The problem this site poses is how to grip a broad, largely hydrophobic stretch of β-strands with polar and charged groups along its rim. A helical binder has to fit the greasy surface without stranding the polar atoms it covers. The target is the conjugative transposon protein TraO from Prolixibacteraceae, and the binder is a 75-residue miniprotein that meets it with two helices.

Target sequence: MKKTVFILILLITAFSNARSQEGCTYLLLKAGPVYESAWTGTVGVDLNTKYHNSAELSFSYYKADQKSYDNLLVGMFYKPVLARSRNTTFKFRLGSHIGTDNSDFILAALGGIEFLQSLAPGFDLIISNTSGYYFWARNHWRVSAEFGFRISL

Starting binder: DREGVIATFEFMKFIFQTIMDEFIDMAKDQGEEEPEVKKQLKLLKEVKKEGLELIEELKKFFLKIEEKKEKKRNN

Predicted starting complex, target first:
């Protein structure tokens, strides 16, 4: 616990220093369906790195439509650029979720794609696909599509 | 299964390392000789080291959970 808190403080400090000197930091909000019969919502930060790549650190909520089943998830993703045009960027999403369904721990290995459309300076439309395998969850395979925005801070 | 959990944590270490290495490279591009950049590089390298150790500790913890679940299924 104390080591975990120390690591989080170090990570926040390191990212704040990098943001102030190198890249843009974005607040990220998105939500959308998860196959089959579920929804997810995500809030987090998206930190631009080199070549418009980014790193995402986020918190997600998963809710199955017809069951009393929800997950609280923390995610970390590396998002390298696949293709870029004027106001449009396509990226891979590679990362993981760790969290809980209130009964068990959950671990996931995840991949997908992401579309960013610049609507104004510092304001991008985001569409994300995240797909992969969730250990110890009631449903193991998930495919999601999330729609939302990222706003520069 | 046990092998899947191991692979997932190795994947997670790879992703974290890739992210940290890009931040380190960004800092190096500012000029390694500047005192502020040297401080930033030291911090980033420490965060990288501590983060990889944390992920390894999480791996060990989750492997114990997986072993318990496999034993229950086999009994």
């Amino acid at each position: 616990m104390k080591k975990t808190v120390f690591i989080l403080i170090l990570l926040i400090t390191a990212f704040s220093n990098a943001r102030s000197q190198e890249g843009c930091t974005y607040l990220l909000l998105k939500a959308g369906p998860v196959y089959e019969s579920a929804w997810t919502g995500t809030v987090g930060v998206d930190l631009n790195t080199k070549y418009h790549n980014s790193a995402e650190l986020s918190f997600s909520y998963y809710k199955a439509d017809q069951k009393s089943y929800d997950n609280l998830l923390v995610g970390m993703f590396y998002k390298p650029v696949l293709a870029r045009s004027r106001n449009t960027t396509f990226k891979f999403r590679l990362g993981s979720h760790i969290g809980t369904d209130n009964s068990d721990f959950i671990l996931a290995a995840l991949g997908g794609i992401e579309f960013l459309q610049s609507l104004a300076p510092g304001f991008d439309l985001i569409i994300s696909n995240t797909s992969g395998y969730y250990f110890w969850a009631r449903n193991h395979w998930r495919v999601s599509a999330e729609f939302g925005f990222r706003i520069s801070l | 299964d046990r092998e899947g959990v191991i692979a997932t944590f190795e994947f997670m270490k790879f992703i974290f390392q890739t992210i940290m290495d890009e931040f380190i490279d960004m800092a190096k591009d500012q000029g390694e000789e500047e005192p502020e950049v040297k401080k930033q590089l030291k911090l980033l390298k420490e965060v990288k080291k501590e983060g990889l150790e944390l992920i390894e500790e999480l791996k060990k913890f989750f492997l114990k959970i997986e072993e318990k679940k496999e034993k229950k299924r086999n009994n």

All structures here are models, and every effect on binding is a computed estimate that no experiment has checked. Each trial makes one or more swaps in the template, meaning the best binder so far, and is compared with it.

## Trial 1: D1Q and E66D

Binder D1, at the N-terminus, grazes target F135, while E66 in helix 2 lies against target W136 and hydrogen bonds to it. Predicted binding is stronger with the pair, and both swaps enter the template.

Q1 brushes target F135 and W136, and D66 stays against W136 without the hydrogen bond. These contacts don't explain the gain, and neither swap can be credited alone.

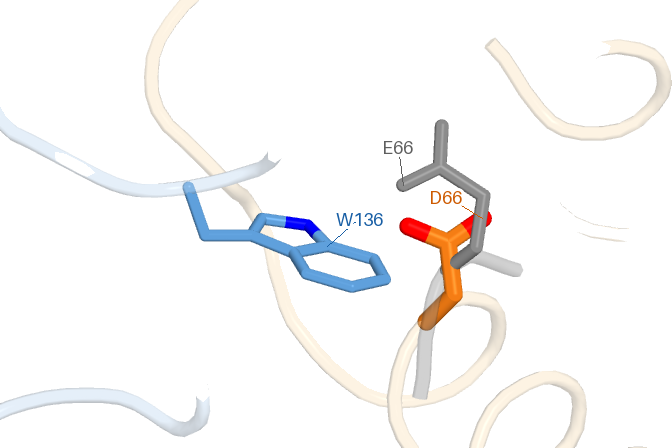
E66D beside target W136, with the old side chain in gray, the new one in orange and the target in blue. Only one of the repeated predictions is pictured each time, with dashes for its possible hydrogen bonds; the text follows the consensus of the predictions, so the two can differ.

## Trial 2: F11Y

In helix 1, binder F11 rests on target L94 and G95. Adding a hydroxyl is expected to enhance affinity, so Y11 is carried forward.

The tyrosine keeps those contacts, reaches target A109 and hydrogen bonds to the backbone of target G95 and L110. The likely benefit is that the ring still covers hydrophobic surface while its tip pairs with polar main-chain atoms.

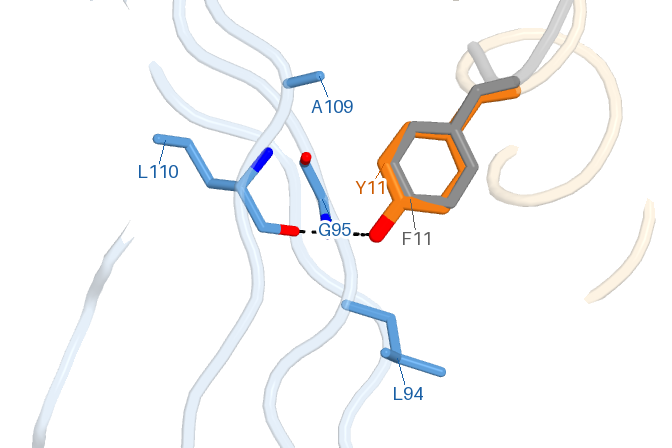
F11Y with target L94, G95, A109 and L110.

## Trial 3: V5I, T8V and Q40E

Binder V5 touches target L107, F135 and W136, and T8, a turn along helix 1, sits on target L107 and A109. Q40 in helix 2 has no lasting contact. Predicted binding comes out weaker, and the template stands.

I5 loses target L107, V8 adds target F135, and E40 finds no steady partner. Extra hydrophobicity may fit this patch poorly, though the contacts single out no cause.

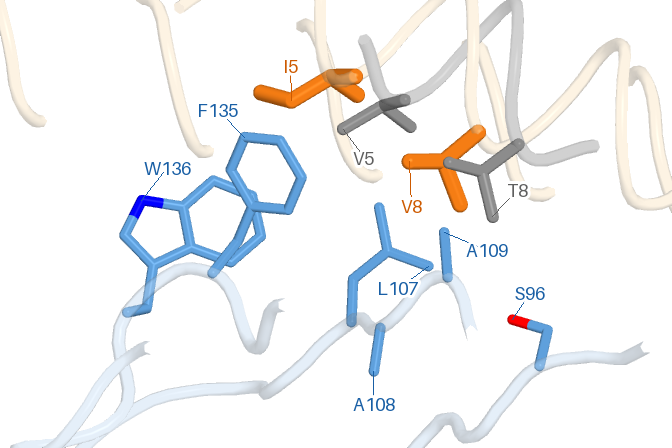
V5I and T8V near target L107, A109, F135 and W136.

## Trial 4: F16R

Binder F16, midway along helix 1, leans on target M76. Arginine here is expected to reduce affinity sharply and is dropped.

R16 still reaches target M76, but binder I15 loses its own contact with that methionine. Probably the trouble is a charge in a greasy environment, where it gives up water without gaining a salt bridge.

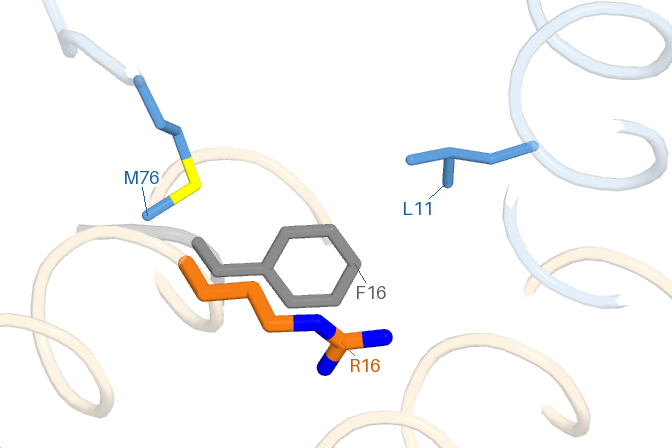
F16R with target L11 and M76.

## Trial 5: I19V and E22H

Further along helix 1, I19 nestles against target A55, M76 and Y78, and E22 hydrogen bonds to target T49, N53 and Y78. With both replaced, predicted binding is much weaker, so neither swap is kept.

V19 no longer reaches target M76. H22 still lies against target T49 and Y78 but hydrogen bonds only to T49. Both the thinner packing and the broken polar network could contribute.

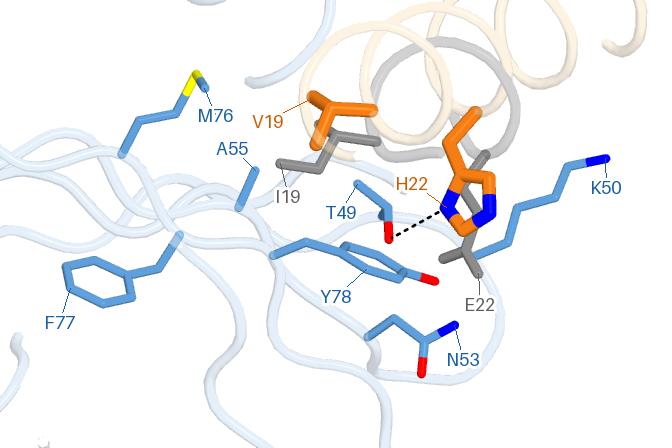
I19V and E22H among target T49, N53, A55, M76 and Y78.

## Trial 6: Q40E

Binder Q40, which has no consistent partner on the target, now changes alone. Predicted binding is about the same, and the template keeps glutamine.

E40 only skims target N17 and A18. This suggests that the loss in trial 3 came from the swaps at binder positions 5 and 8, separately or together.

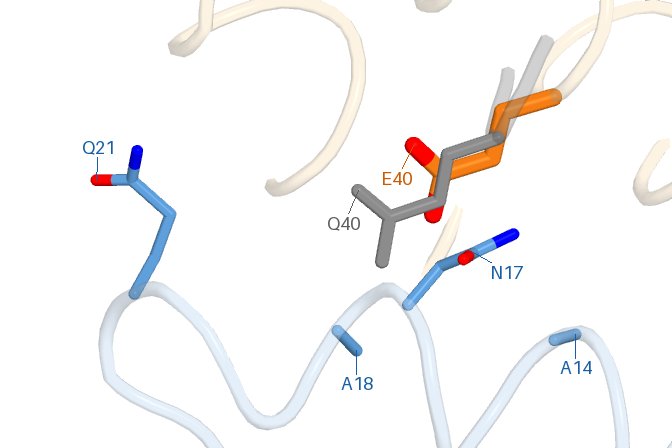
Q40E near target A14, N17, A18 and Q21.

## Trial 7: Y11W, I19A and D25H

All three are in helix 1. Y11 bonds to the backbone of target G95 and L110, I19 covers target A55, M76 and Y78, and D25 touches target K50. The combination is expected to reduce affinity and is set aside.

W11 holds on to target L94 and the G95 hydrogen bond but loses A109 and the bond to L110. A19 hardly reaches the target, while H25 remains against target K50. Poorer fit at binder positions 11 and 19 is a plausible cause, but no swap is isolated.

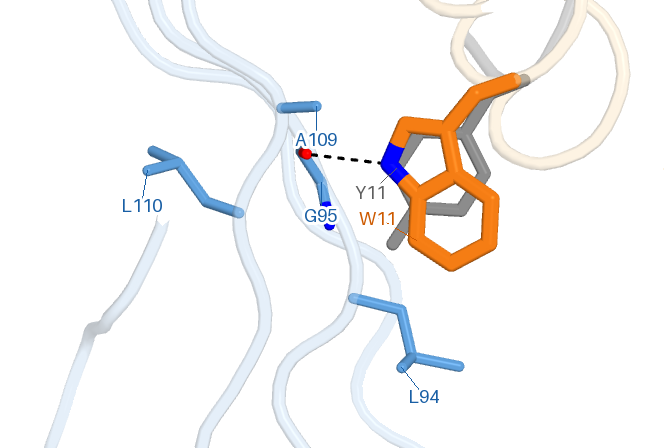
Y11W with target L94, G95, A109 and L110.

## Trial 8: V47I

From helix 2, binder V47 contacts target L10 and L11. The larger side chain leaves predicted affinity essentially unchanged, and valine stays.

I47 also touches target A14. Extra contact with this N-terminal stretch of the target seems to be worth little.

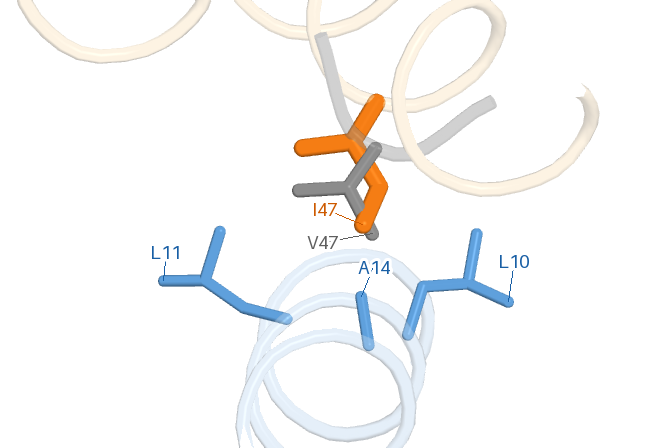
V47I beside target L10, L11 and A14.

## Trial 9: F9V, Q40E and I65W

Binder F9 in helix 1 lies on target L107. In helix 2, Q40 has no stable contact and I65 touches target F105. Together the swaps are expected to enhance affinity, and all three join the template.

W65 spreads across target D104, F105 and W136, whereas V9 just grazes target L107 and E40 target S16. The broad indole is the most tempting explanation, especially as Q40E alone made little difference, but its effect can't be separated from that of F9V.

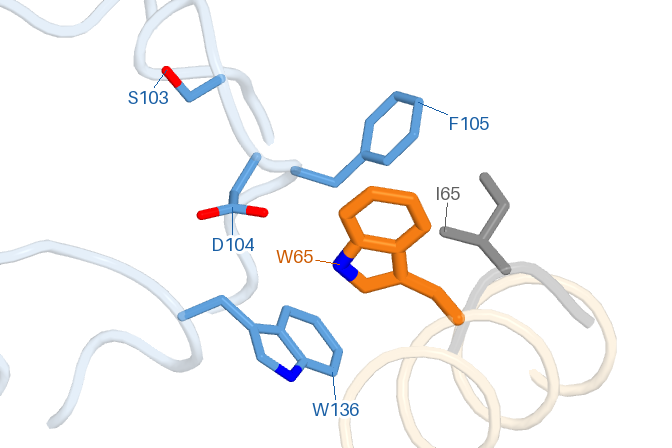
I65W with target S103, D104, F105 and W136.

## Trial 10: M12I

Binder M12 extends from helix 1 to target S96 and I98. Predicted binding holds level with isoleucine, so the template is unchanged.

I12 retains target S96 and gives up I98, which suggests that methionine's longer reach is dispensable.

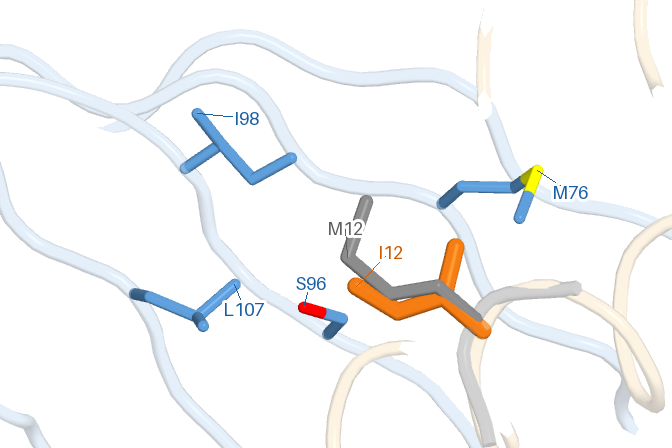
M12I among target M76, S96, I98 and L107.

## Trial 11: V5K and I15G

In helix 1, V5 sits against target F135 and W136, and I15 against target M76, Y78 and L94. A large drop in predicted affinity follows, and both swaps are discarded.

K5 still touches both aromatic rings, but G15 has no steady contact. Glycine probably leaves a hole in the interface and also tends to destabilize helices. The new charge at binder position 5 may add to the cost.

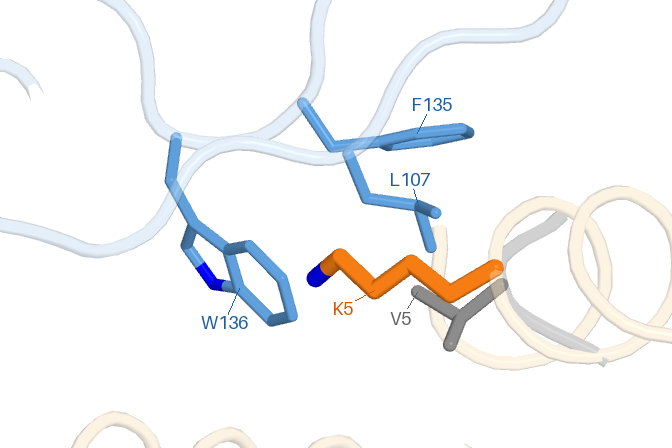
V5K near target L107, F135 and W136.

## Trial 12: T8L and F62M

Binder T8 in helix 1 meets target L107, A109 and F135, while F62 in helix 2 meets target I98, L107 and W136. Predicted binding is far weaker, and the template stays as it is.

L8 adds target A108, and M62 trades target I98 for F105. Meanwhile binder Y11, M12 and I15 lose contact with target L94, S96 and M76, respectively. One reading is that the bulkier leucine props helix 1 away from the strands, although F62M may share the blame.

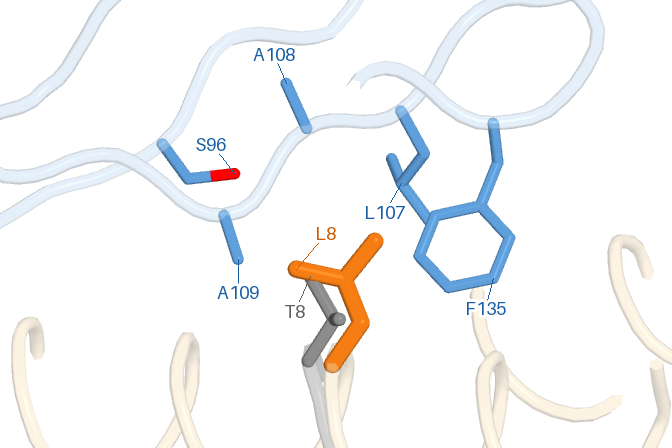
T8L with target S96, L107, A108, A109 and F135.

## Trial 13: I19W, L58M and F61I

Binder I19 in helix 1 covers target A55, M76 and Y78. In helix 2, L58 brushes target I98 and F61 rests on target F105. Little change in affinity is expected from this set, and it isn't adopted.

W19 extends to target E56, L57 and F77, hydrogen bonding to the F77 backbone. M58 settles on target I98, and I61 keeps target F105. However, binder E22 loses its bond to target N53, so gains and losses may cancel.

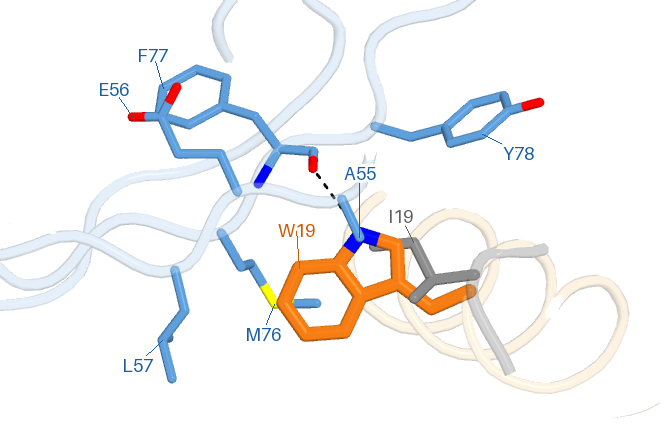
I19W among target A55, E56, L57, M76, F77 and Y78.

## Trial 14: V37I

Binder V37 in helix 2 makes no persistent contact with the target. Predicted binding is much as before, and the swap is not retained.

I37 is equally unengaged, which presumably explains the lack of effect.

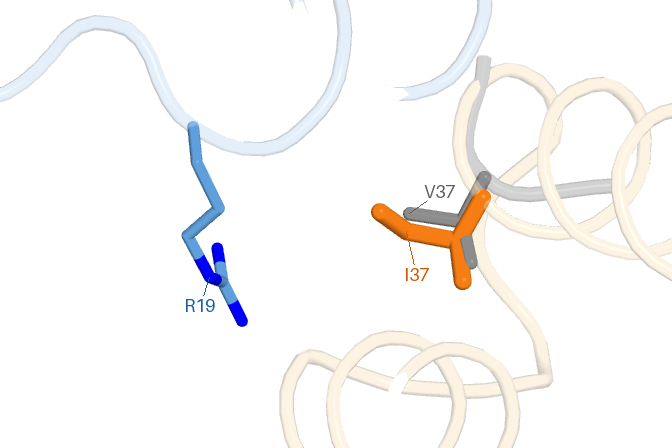
V37I with target R19.

## Trial 15: F62K and K69F

In helix 2, F62 touches target I98, L107 and W136, and K69 forms a salt bridge with target D104. Exchanging the two residue types has no clear effect on predicted affinity, so the template remains.

K62 takes over the bridge to target D104 and still touches W136, while F69 skims target S103. Binder W65 shifts from target W136 toward T100 and S103. This end of the interface appears able to rearrange and compensate.

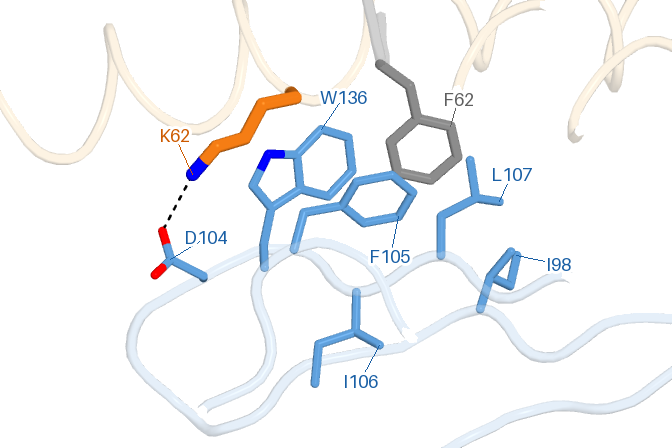
F62K near target I98, D104, F105, L107 and W136.

## Trial 16: L58I and K69Y

Also in helix 2, L58 lightly touches target I98, and K69 pairs with target D104. Predicted binding is about equal to the template's, and neither swap is taken up.

I58 has no steady contact, and Y69 lies against target D104 and W136. Aromatic packing may make up for the salt bridge, or the bridge may contribute little to begin with.

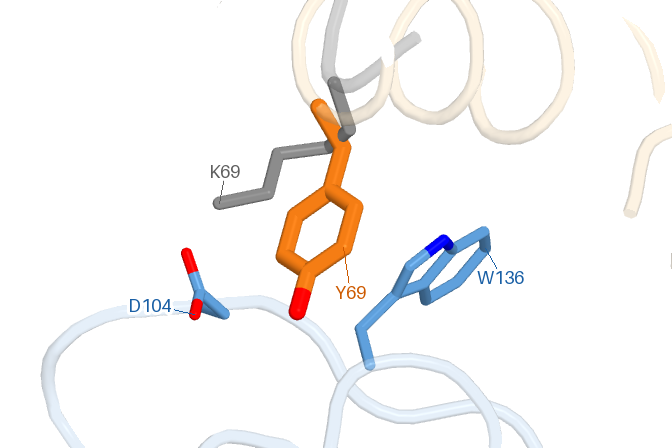
K69Y beside target D104 and W136.

## The best design and what the target wants

The best design is the template from trial 9, carrying D1Q, F9V, F11Y, Q40E, I65W and E66D. Its predicted binding is much stronger than the starting binder's, and its interface is modeled with confidence.

Final binder: QREGVIATVEYMKFIFQTIMDEFIDMAKDQGEEEPEVKKELKLLKEVKKEGLELIEELKKFFLKWDEKKEKKRNN

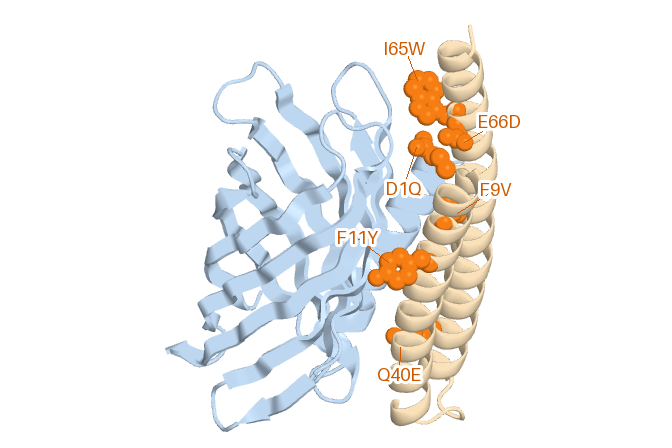
The final complex, with the target in pale blue, the binder in pale orange and side chains that differ from the start as orange spheres.

The predictions favor a hydrophobic stripe on helix 1, with binder I15, F16 and I19 covering the patch around target M76, Y78 and L94. Polar anchors flank it: a tyrosine at binder position 11 bonds to the backbone of target G95 and L110, and a glutamate at 22 bonds to target T49, N53 and Y78. Near target L107 and F135, the compact V5 and T8 are preferred over the alternatives tried. On helix 2, the favored design lays a tryptophan at 65 across target D104, F105 and W136, while binder positions 58, 61 and 69 look more forgiving.

The clearest thing to avoid is arginine in place of binder F16. Evidence from combined swaps also argues against shrinking positions 15 or 19, replacing either polar anchor, or putting lysine at 5 or leucine at 8. Added contacts alone do not reliably strengthen predicted binding, so judge a larger side chain by what its neighbors lose as well as by what it gains.